User: The target is UPF0102 protein Cva_00563 from Alphaproteobacteria, possibly just one domain of it: MTPYKKGRWAEKRAIVILRLKGYKILAERFKTPVGEIDVIASKRKQLVFVEVKNRPSLSEALDSLSLLQRKRIVQAAKMYLAKHPRWITGEIRFDVIAFWPWRWQHLQNAWNEI

The starting design is a 66-residue minibinder: MSEELEEFLAELATRVGRRARRKLRRAARRSGSLSPSQLTEAAIPIALAVLGAGEILAEALEEEQQ

The predicted pose of the binder on its target:
């Protein structure tokens, strides 16, 4: 399986998890010139930007989320908010859903925006 | 494999997970033993197993088309 297909299946697993947790999926693979967000979801008045990581271990998944990648996700999130101003007064959150063999973890509020 | 098949399998997995949660809720209501979040946590592995089986099938179909 190619890395592209492997990443797509990890994103689908994340979406199933989010749907069961009561999230509405607003966008998948939201791309901008300055960054990309794997999944955008909402629950009540919270807007959540989700990064999906699929690595051989939890520590490798967490280590792969560099400061530069986090900044690019925040830049893409700002572009999403500009297009959807109804979320300006809501809470926003940045989450990670990490997968490794036989395991997963949903890390809510994984970093603060800058 | 097509984006349509992937989304169908993800929706199927979600529906199975929701049904499993409803059955667990009915059983737990009689005993009172599980919170709503515990019911969701129990349903997630079931849903992911369905999606995983779908992934294996999708890979097998791609190999036959080659």
């Amino acid at each position: 399986m190619t890395p592209y297909k492997k990443g797509r299946w990890a994103e689908k697993r994340a979406i199933v998890i989010l749907r069961l947790k009561g999230y509405k999926i607003l966008a998948e693979r939201f791309k901008t010139p300055v960054g990309e967000i794997d999944v955008i979801a909402s629950k009540r008045k919270q807007l959540v930007f989700v990064e999906v990581k699929n690595r051989p271990s939890l520590s490798e998944a967490l280590d792969s989320l560099s400061l530069l990648q986090r900044k690019r996700i925040v830049q893409a999130a700002k572009m999403y908010l500009a297009k959807h101003p109804r979320w300006i007064t809501g809470e926003i959150r940045f989450d990670v859903i990490a997968f490794w063999p036989w395991r997963w973890q949903h890390l809510q509020n994984a970093w603060n925006e800058i | 494999m097509s984006e349509e098949l992937e989304e169908f399998l993800a929706e199927l997995a979600t529906r199975v997970g929701r049904r499993a949660r409803r059955k667990l809720r009915r059983a737990a209501r009689r005993s009172g033993s599980l919170s709503p979040s515990q019911l969701t946590e129990a349903a997630i592995p079931i849903a992911l197993a369905v999606l995983g089986a779908g992934e294996i099938l999708a890979e097998a179909l791609e190999e036959e088309q080659q």

Where do they meet?

Advisor: Mainly along a helical stretch of the target, where W9, V16, I17 and L20 lie among the positively charged K5, R8, K12, R13, R19 and K21. Target M1, Y4, E28 and W104 border the site, and both binder helices face it. Every structure and binding effect here is computed, not measured.

User: Say whether T14D, E41Y and A47Y hurt or help predicted binding.

Advisor: They hurt badly. Binder T14 in helix 1 rests against target R19, while in helix 2 E41 grazes target K21 and W104, and A47 grazes V16 and L20. The variant has no reliable docking position. Tyrosine may be too large for the space at 47, but the three effects can't be separated.

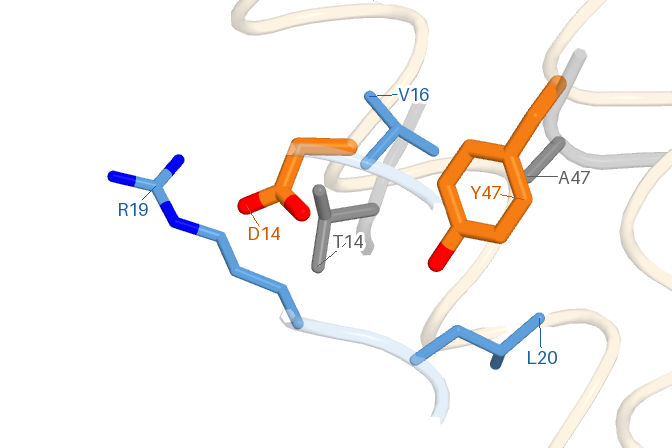
Binder A47Y and T14D near target V16, R19 and L20, with old side chains gray, new ones orange and target residues blue. Throughout, dashed lines are the polar contacts of just the one model drawn; the discussion ignores those that don't recur across predictions.

User: Do T14Y, E41Y and A58V compromise recognition of the target?

Advisor: Yes, predicted recognition is severely compromised. Binder T14 loses its small side chain beside target R19, and A58, at the edge of target W9, gains a branch. No convincing complex forms. E41Y appears in both steps so far, which makes it a suspect without proving anything.

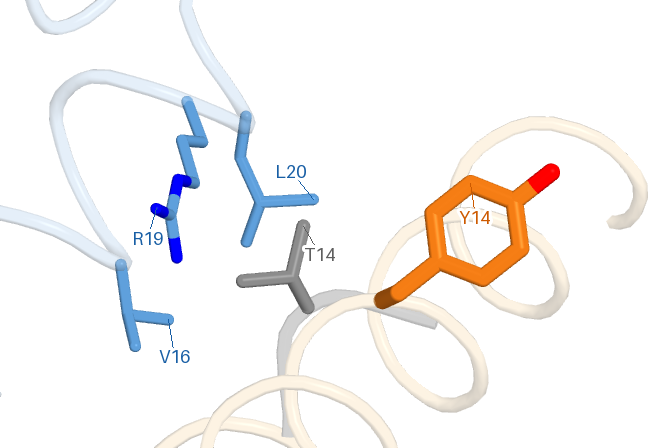
Binder T14Y, overlaid on the earlier pose, with target V16, R19 and L20.

User: If we make A47D, L48Y and L51Q, do we lose affinity?

Advisor: Yes, predicted affinity falls sharply. Binder L48 lies against target R13, V16 and I17, and L51 against W9, K12 and R13. Putting charge and polar groups into this greasy middle of helix 2 probably spoils the packing, though the variant docks too uncertainly to show how.

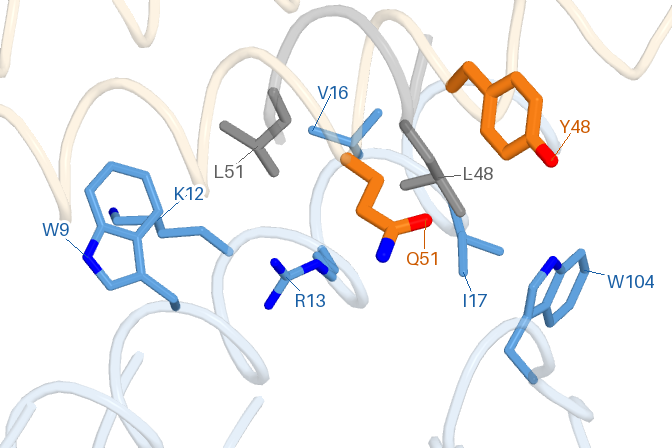
Binder L48Y and L51Q, overlaid on the earlier pose, with target W9, K12, R13, V16, I17 and W104.

User: Give me a call on I44L, L48M and E62M: keep, cut, or indifferent?

Advisor: Cut; modelled binding is far worse, with no dependable pose. Binder I44 fits against target I17, L20 and W104, and E62 forms a salt bridge with target K5, which methionine cannot do. Positions 44 and 48 stay hydrophobic, so either their exact shape matters or the lost charge does.

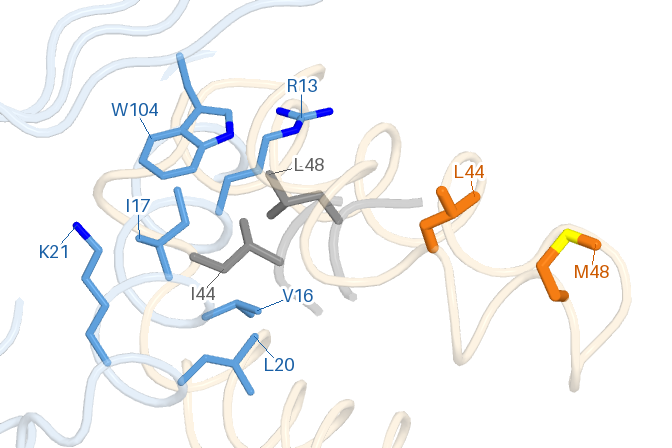
Binder I44L and L48M, overlaid on the earlier pose, with target R13, V16, I17, L20, K21 and W104.

User: I'm worried A10Q, G54W and E59V might wreck binding. Should I be?

Advisor: Yes, binding is predicted to worsen greatly. Binder Q10 reaches toward target I15 and E28 but only brushes them, W54 merely skims target W9, and V59 touches target M1 as the glutamate does. Meanwhile binder E3 comes off target R8, E6 comes off W9, and E7 loses its salt bridge to K12. The added bulk may displace the start of helix 1.

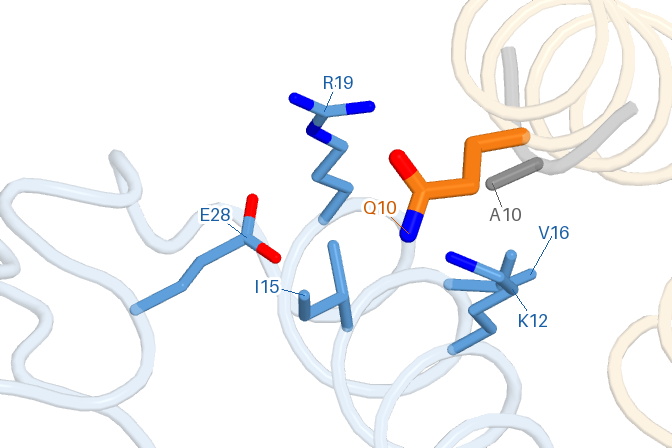
Binder A10Q with target K12, I15, V16, R19 and E28.

User: Verdict on V16T, G54F and I56K?

Advisor: Detrimental, by prediction. Binder positions 16 and 56 make no lasting target contact before or after. F54 settles against target W9, and binder E62 adds packing on K5, but binder L9 loses W9 and A13 loses target V16. As with tryptophan, a large ring at 54 comes with losses along helix 1, perhaps through crowding.

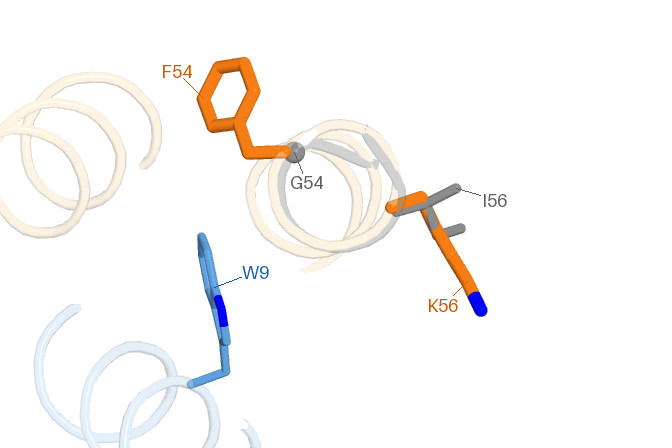
Binder G54F and I56K with target W9.

User: Say whether E7V, A10F and R21V hurt or help predicted binding.

Advisor: They hurt a great deal, leaving the binder's placement uncertain. Binder E7 forms salt bridges with target K12 and R19, and binder R21 hydrogen-bonds to the backbone of target L20. Valine can do neither job. A10F also puts a ring where alanine just reaches target K12, V16 and R19. Any of these could contribute.

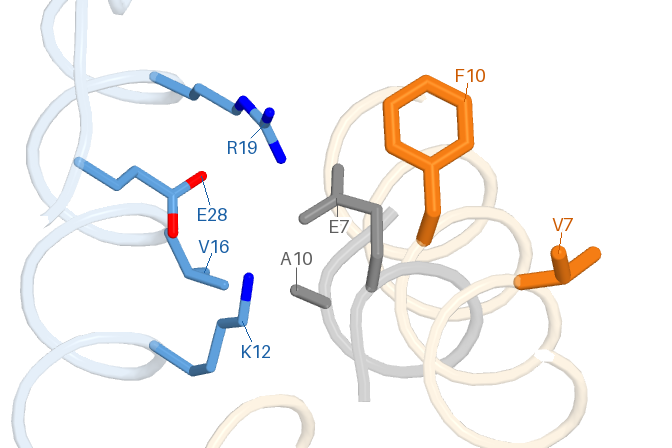
Binder A10F and E7V, overlaid on the earlier pose, with target K12, V16, R19 and E28.

User: Do E7D, E11D and E55Q compromise recognition of the target?

Advisor: No, predicted recognition improves, and this becomes the best design so far. Binder D7 keeps the salt bridge to target K12, drops the one to R19 and remains near the like-charged E28. D11, like E11, only grazes target R19. Q55 stays on target W9, leaves M1, and trades a salt bridge with R13 for a hydrogen bond. These contacts don't explain the gain, but all three mutations carry forward.

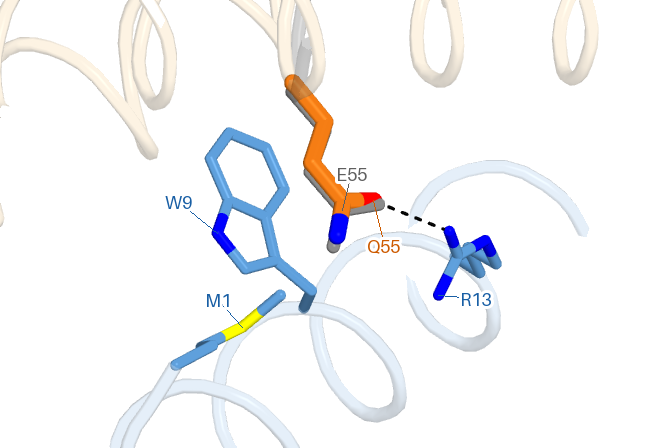
Binder E55Q with target M1, W9 and R13.

User: If we add M1V, E41N and L51F, do we lose affinity?

Advisor: Yes, expected affinity drops steeply. Binder M1 and E41 are peripheral, brushing target K5 and target K21 and W104 respectively, while L51 sits centrally against W9, K12 and R13. Without a trustworthy pose, there is no telling which change matters.

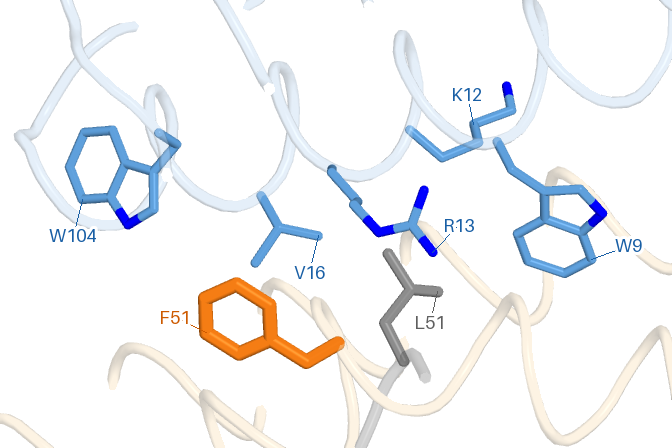
Binder L51F, overlaid on the earlier pose, with target W9, K12, R13, V16 and W104.

User: Your call on R21F, T40V and A43L: keep, cut, or indifferent?

Advisor: Cut; computed binding worsens. Binder V40 touches target L20 and K21 just as threonine does. But F21 gives up the hydrogen bond to the target's L20 backbone, and L43 loses alanine's light touch on that residue. A new salt bridge from binder E41 to target K21 evidently doesn't compensate.

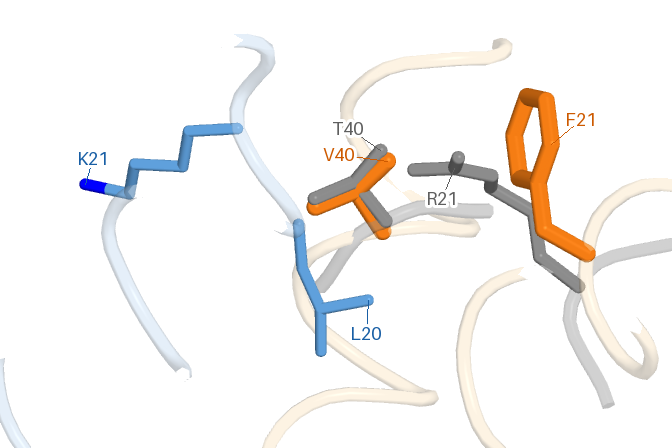
Binder T40V and R21F with target L20 and K21.

User: Should I worry that M1D, T40Y and I44W might wreck binding?

Advisor: Yes, binding is predicted to be much worse, and no clear complex emerges. Binder T40 and I44 sit one turn apart against target L20 and K21, with I44 also reaching I17 and W104. Two large rings plausibly overfill that space. The role of binder M1D, near target K5, is unresolved.

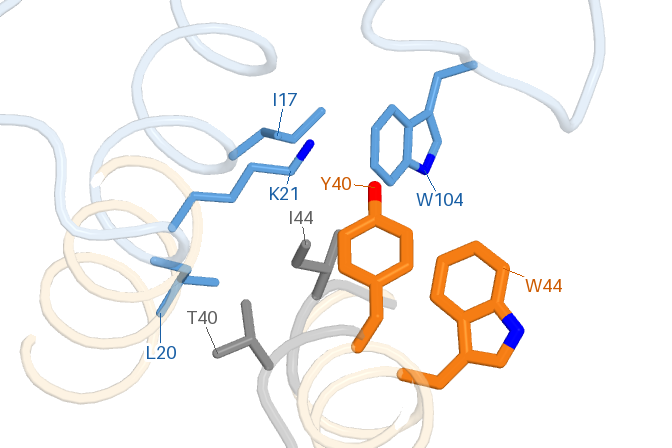
Binder I44W and T40Y, overlaid on the earlier pose, with target I17, L20, K21 and W104.

User: Verdict on E6L, R21I and L48D?

Advisor: Strongly detrimental in the prediction, with no settled pose. The mutations remove the side chains behind binder E6's salt bridge to target R8 and R21's hydrogen bond to target L20. L48D also places a charge where leucine meets target V16 and I17, and burying a charge is usually costly.

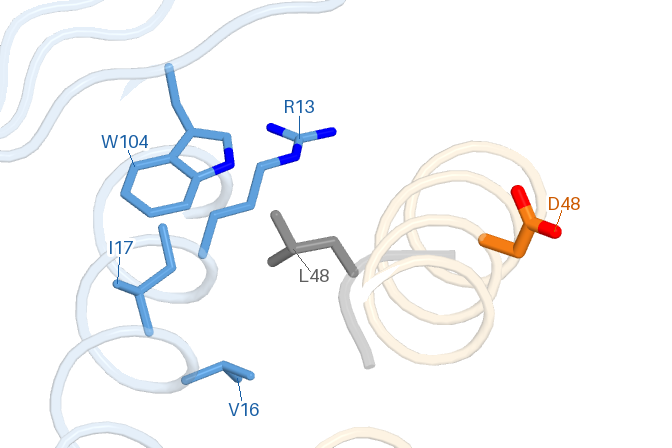
Binder L48D, overlaid on the earlier pose, with target R13, V16, I17 and W104.

User: Say whether E3A, R18A and T40S hurt or help predicted binding.

Advisor: They hurt substantially. Binder E3 hydrogen-bonds to target Y4 and pairs with R8, R18 skims target R19 and L20, and T40 leans on L20 and K21. All three side chains shrink, and the docking becomes unreliable. Trimming both ends of the interface may remove too much support.

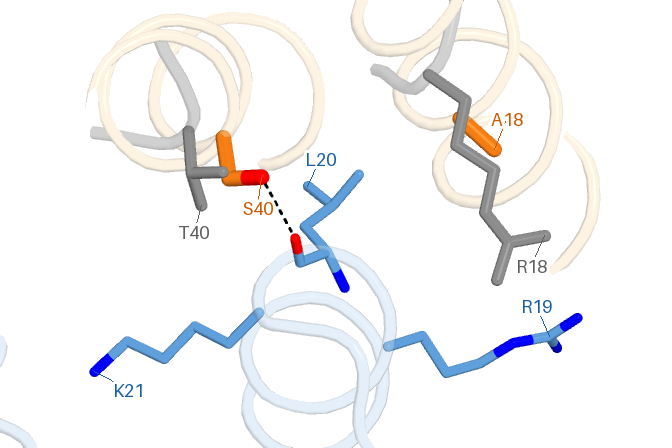
Binder T40S and R18A with target R19, L20 and K21.

User: Do G17V, E41R and E59R compromise recognition of the target?

Advisor: Yes, modelled recognition suffers heavily, with no credible pose. Binder G17 lies close to target L20, possibly leaving little room for valine. E41, near target K21, and E59, against target M1, both turn positive, which a site rich in lysine and arginine may repel.

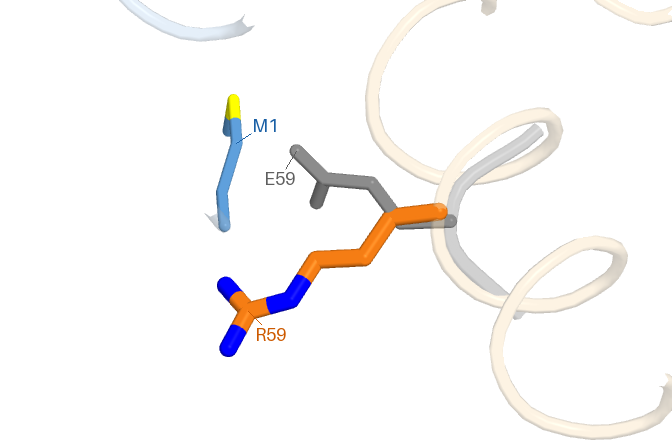
Binder E59R, overlaid on the earlier pose, with target M1.

User: If we make E6M, P45N and L51F, do we lose affinity?

Advisor: No, we gain predicted affinity, and this is now the best design so far. Binder M6 still lies along target R8, W9 and K12, without the salt bridge. N45 hydrogen-bonds to target W104, where proline makes no steady contact. F51 covers target W9, K12 and R13 as leucine does, and its ring may suit the tryptophan and the long cationic side chains.

Elsewhere, binder E3 gains a salt bridge to target K12 and A58 closes on W9, while packing is lost between binder E3 and target R8, A10 and K12, and T40 and L20. L51F also appears in the much poorer variant with M1V and E41N, so its partners matter, and no single mutation can take the credit.

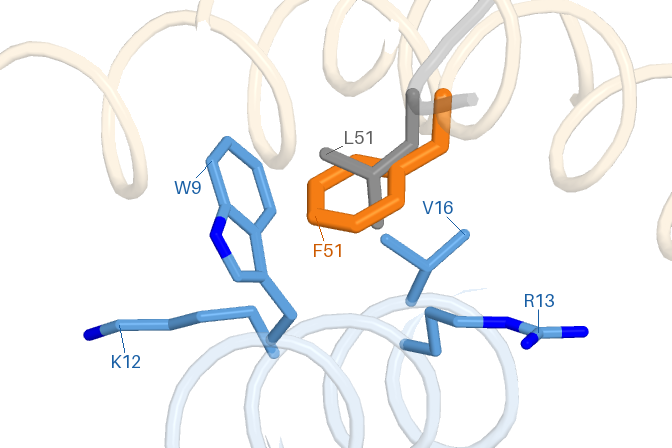
Binder L51F with target W9, K12, R13 and V16.

User: Give me a call on A10V, L57E and E64A: keep, cut, or indifferent?

Advisor: Indifferent; predicted binding is about flat, so they don't carry forward. Binder V10 turns alanine's glancing touch into real packing on target K12 and V16, without a net benefit in this combination. Binder positions 57 and 64 have no persistent target contact either way.

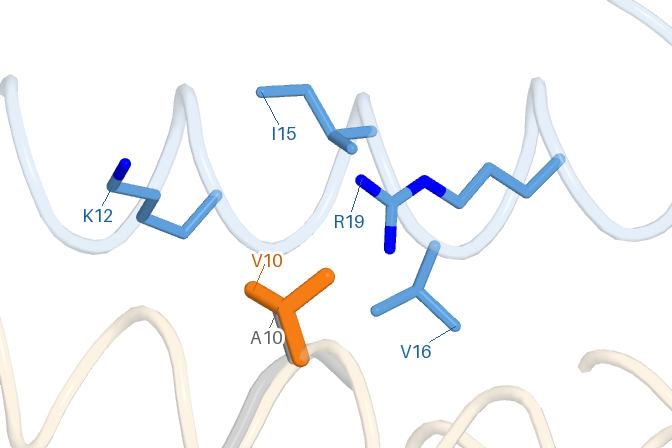
Binder A10V with target K12, I15, V16 and R19.

User: Which design comes out best overall?

Advisor: The one carrying E6M, E7D, E11D, P45N, L51F and E55Q, which is predicted to bind better than the start and has a confidently modelled interface: MSEELMDFLADLATRVGRRARRKLRRAARRSGSLSPSQLTEAAINIALAVFGAGQILAEALEEEQQ

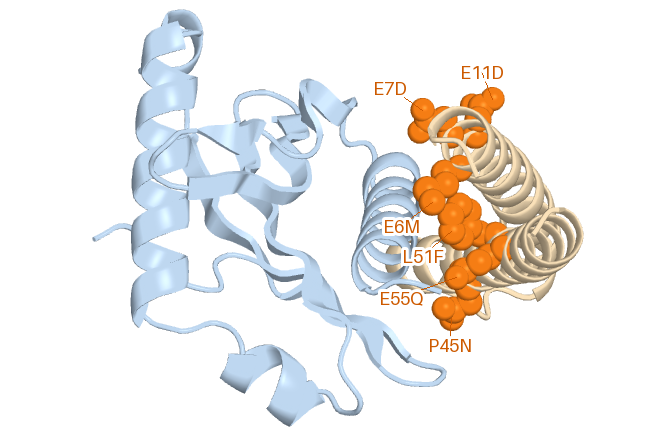
The whole final complex, with the target pale blue, the binder pale orange and side chains that differ from the start as orange spheres.

User: What does this target want from a binder?

Advisor: The predictions favor a hydrophobic center with a polar, largely acidic rim. Binder I44 and L48 cover the patch around target V16, I17, L20 and W104, while M6, L9, F51, Q55 and A58 surround target W9. At the rim, acids at binder 3, 7 and 62 pair with target R8, K12 and K5. Binder R21 hydrogen-bonds to the target's L20 backbone, and N45 to target W104.

They disfavor combinations that put large rings at binder 10, 14, 40, 44, 47 or 54, charge at 47 or 48, or arginine at 41 and 59. Every variant replacing binder R21, T40, E41, I44 or L48 also fares worse. Because mutations always come in groups, these are patterns, not proven effects of single residues.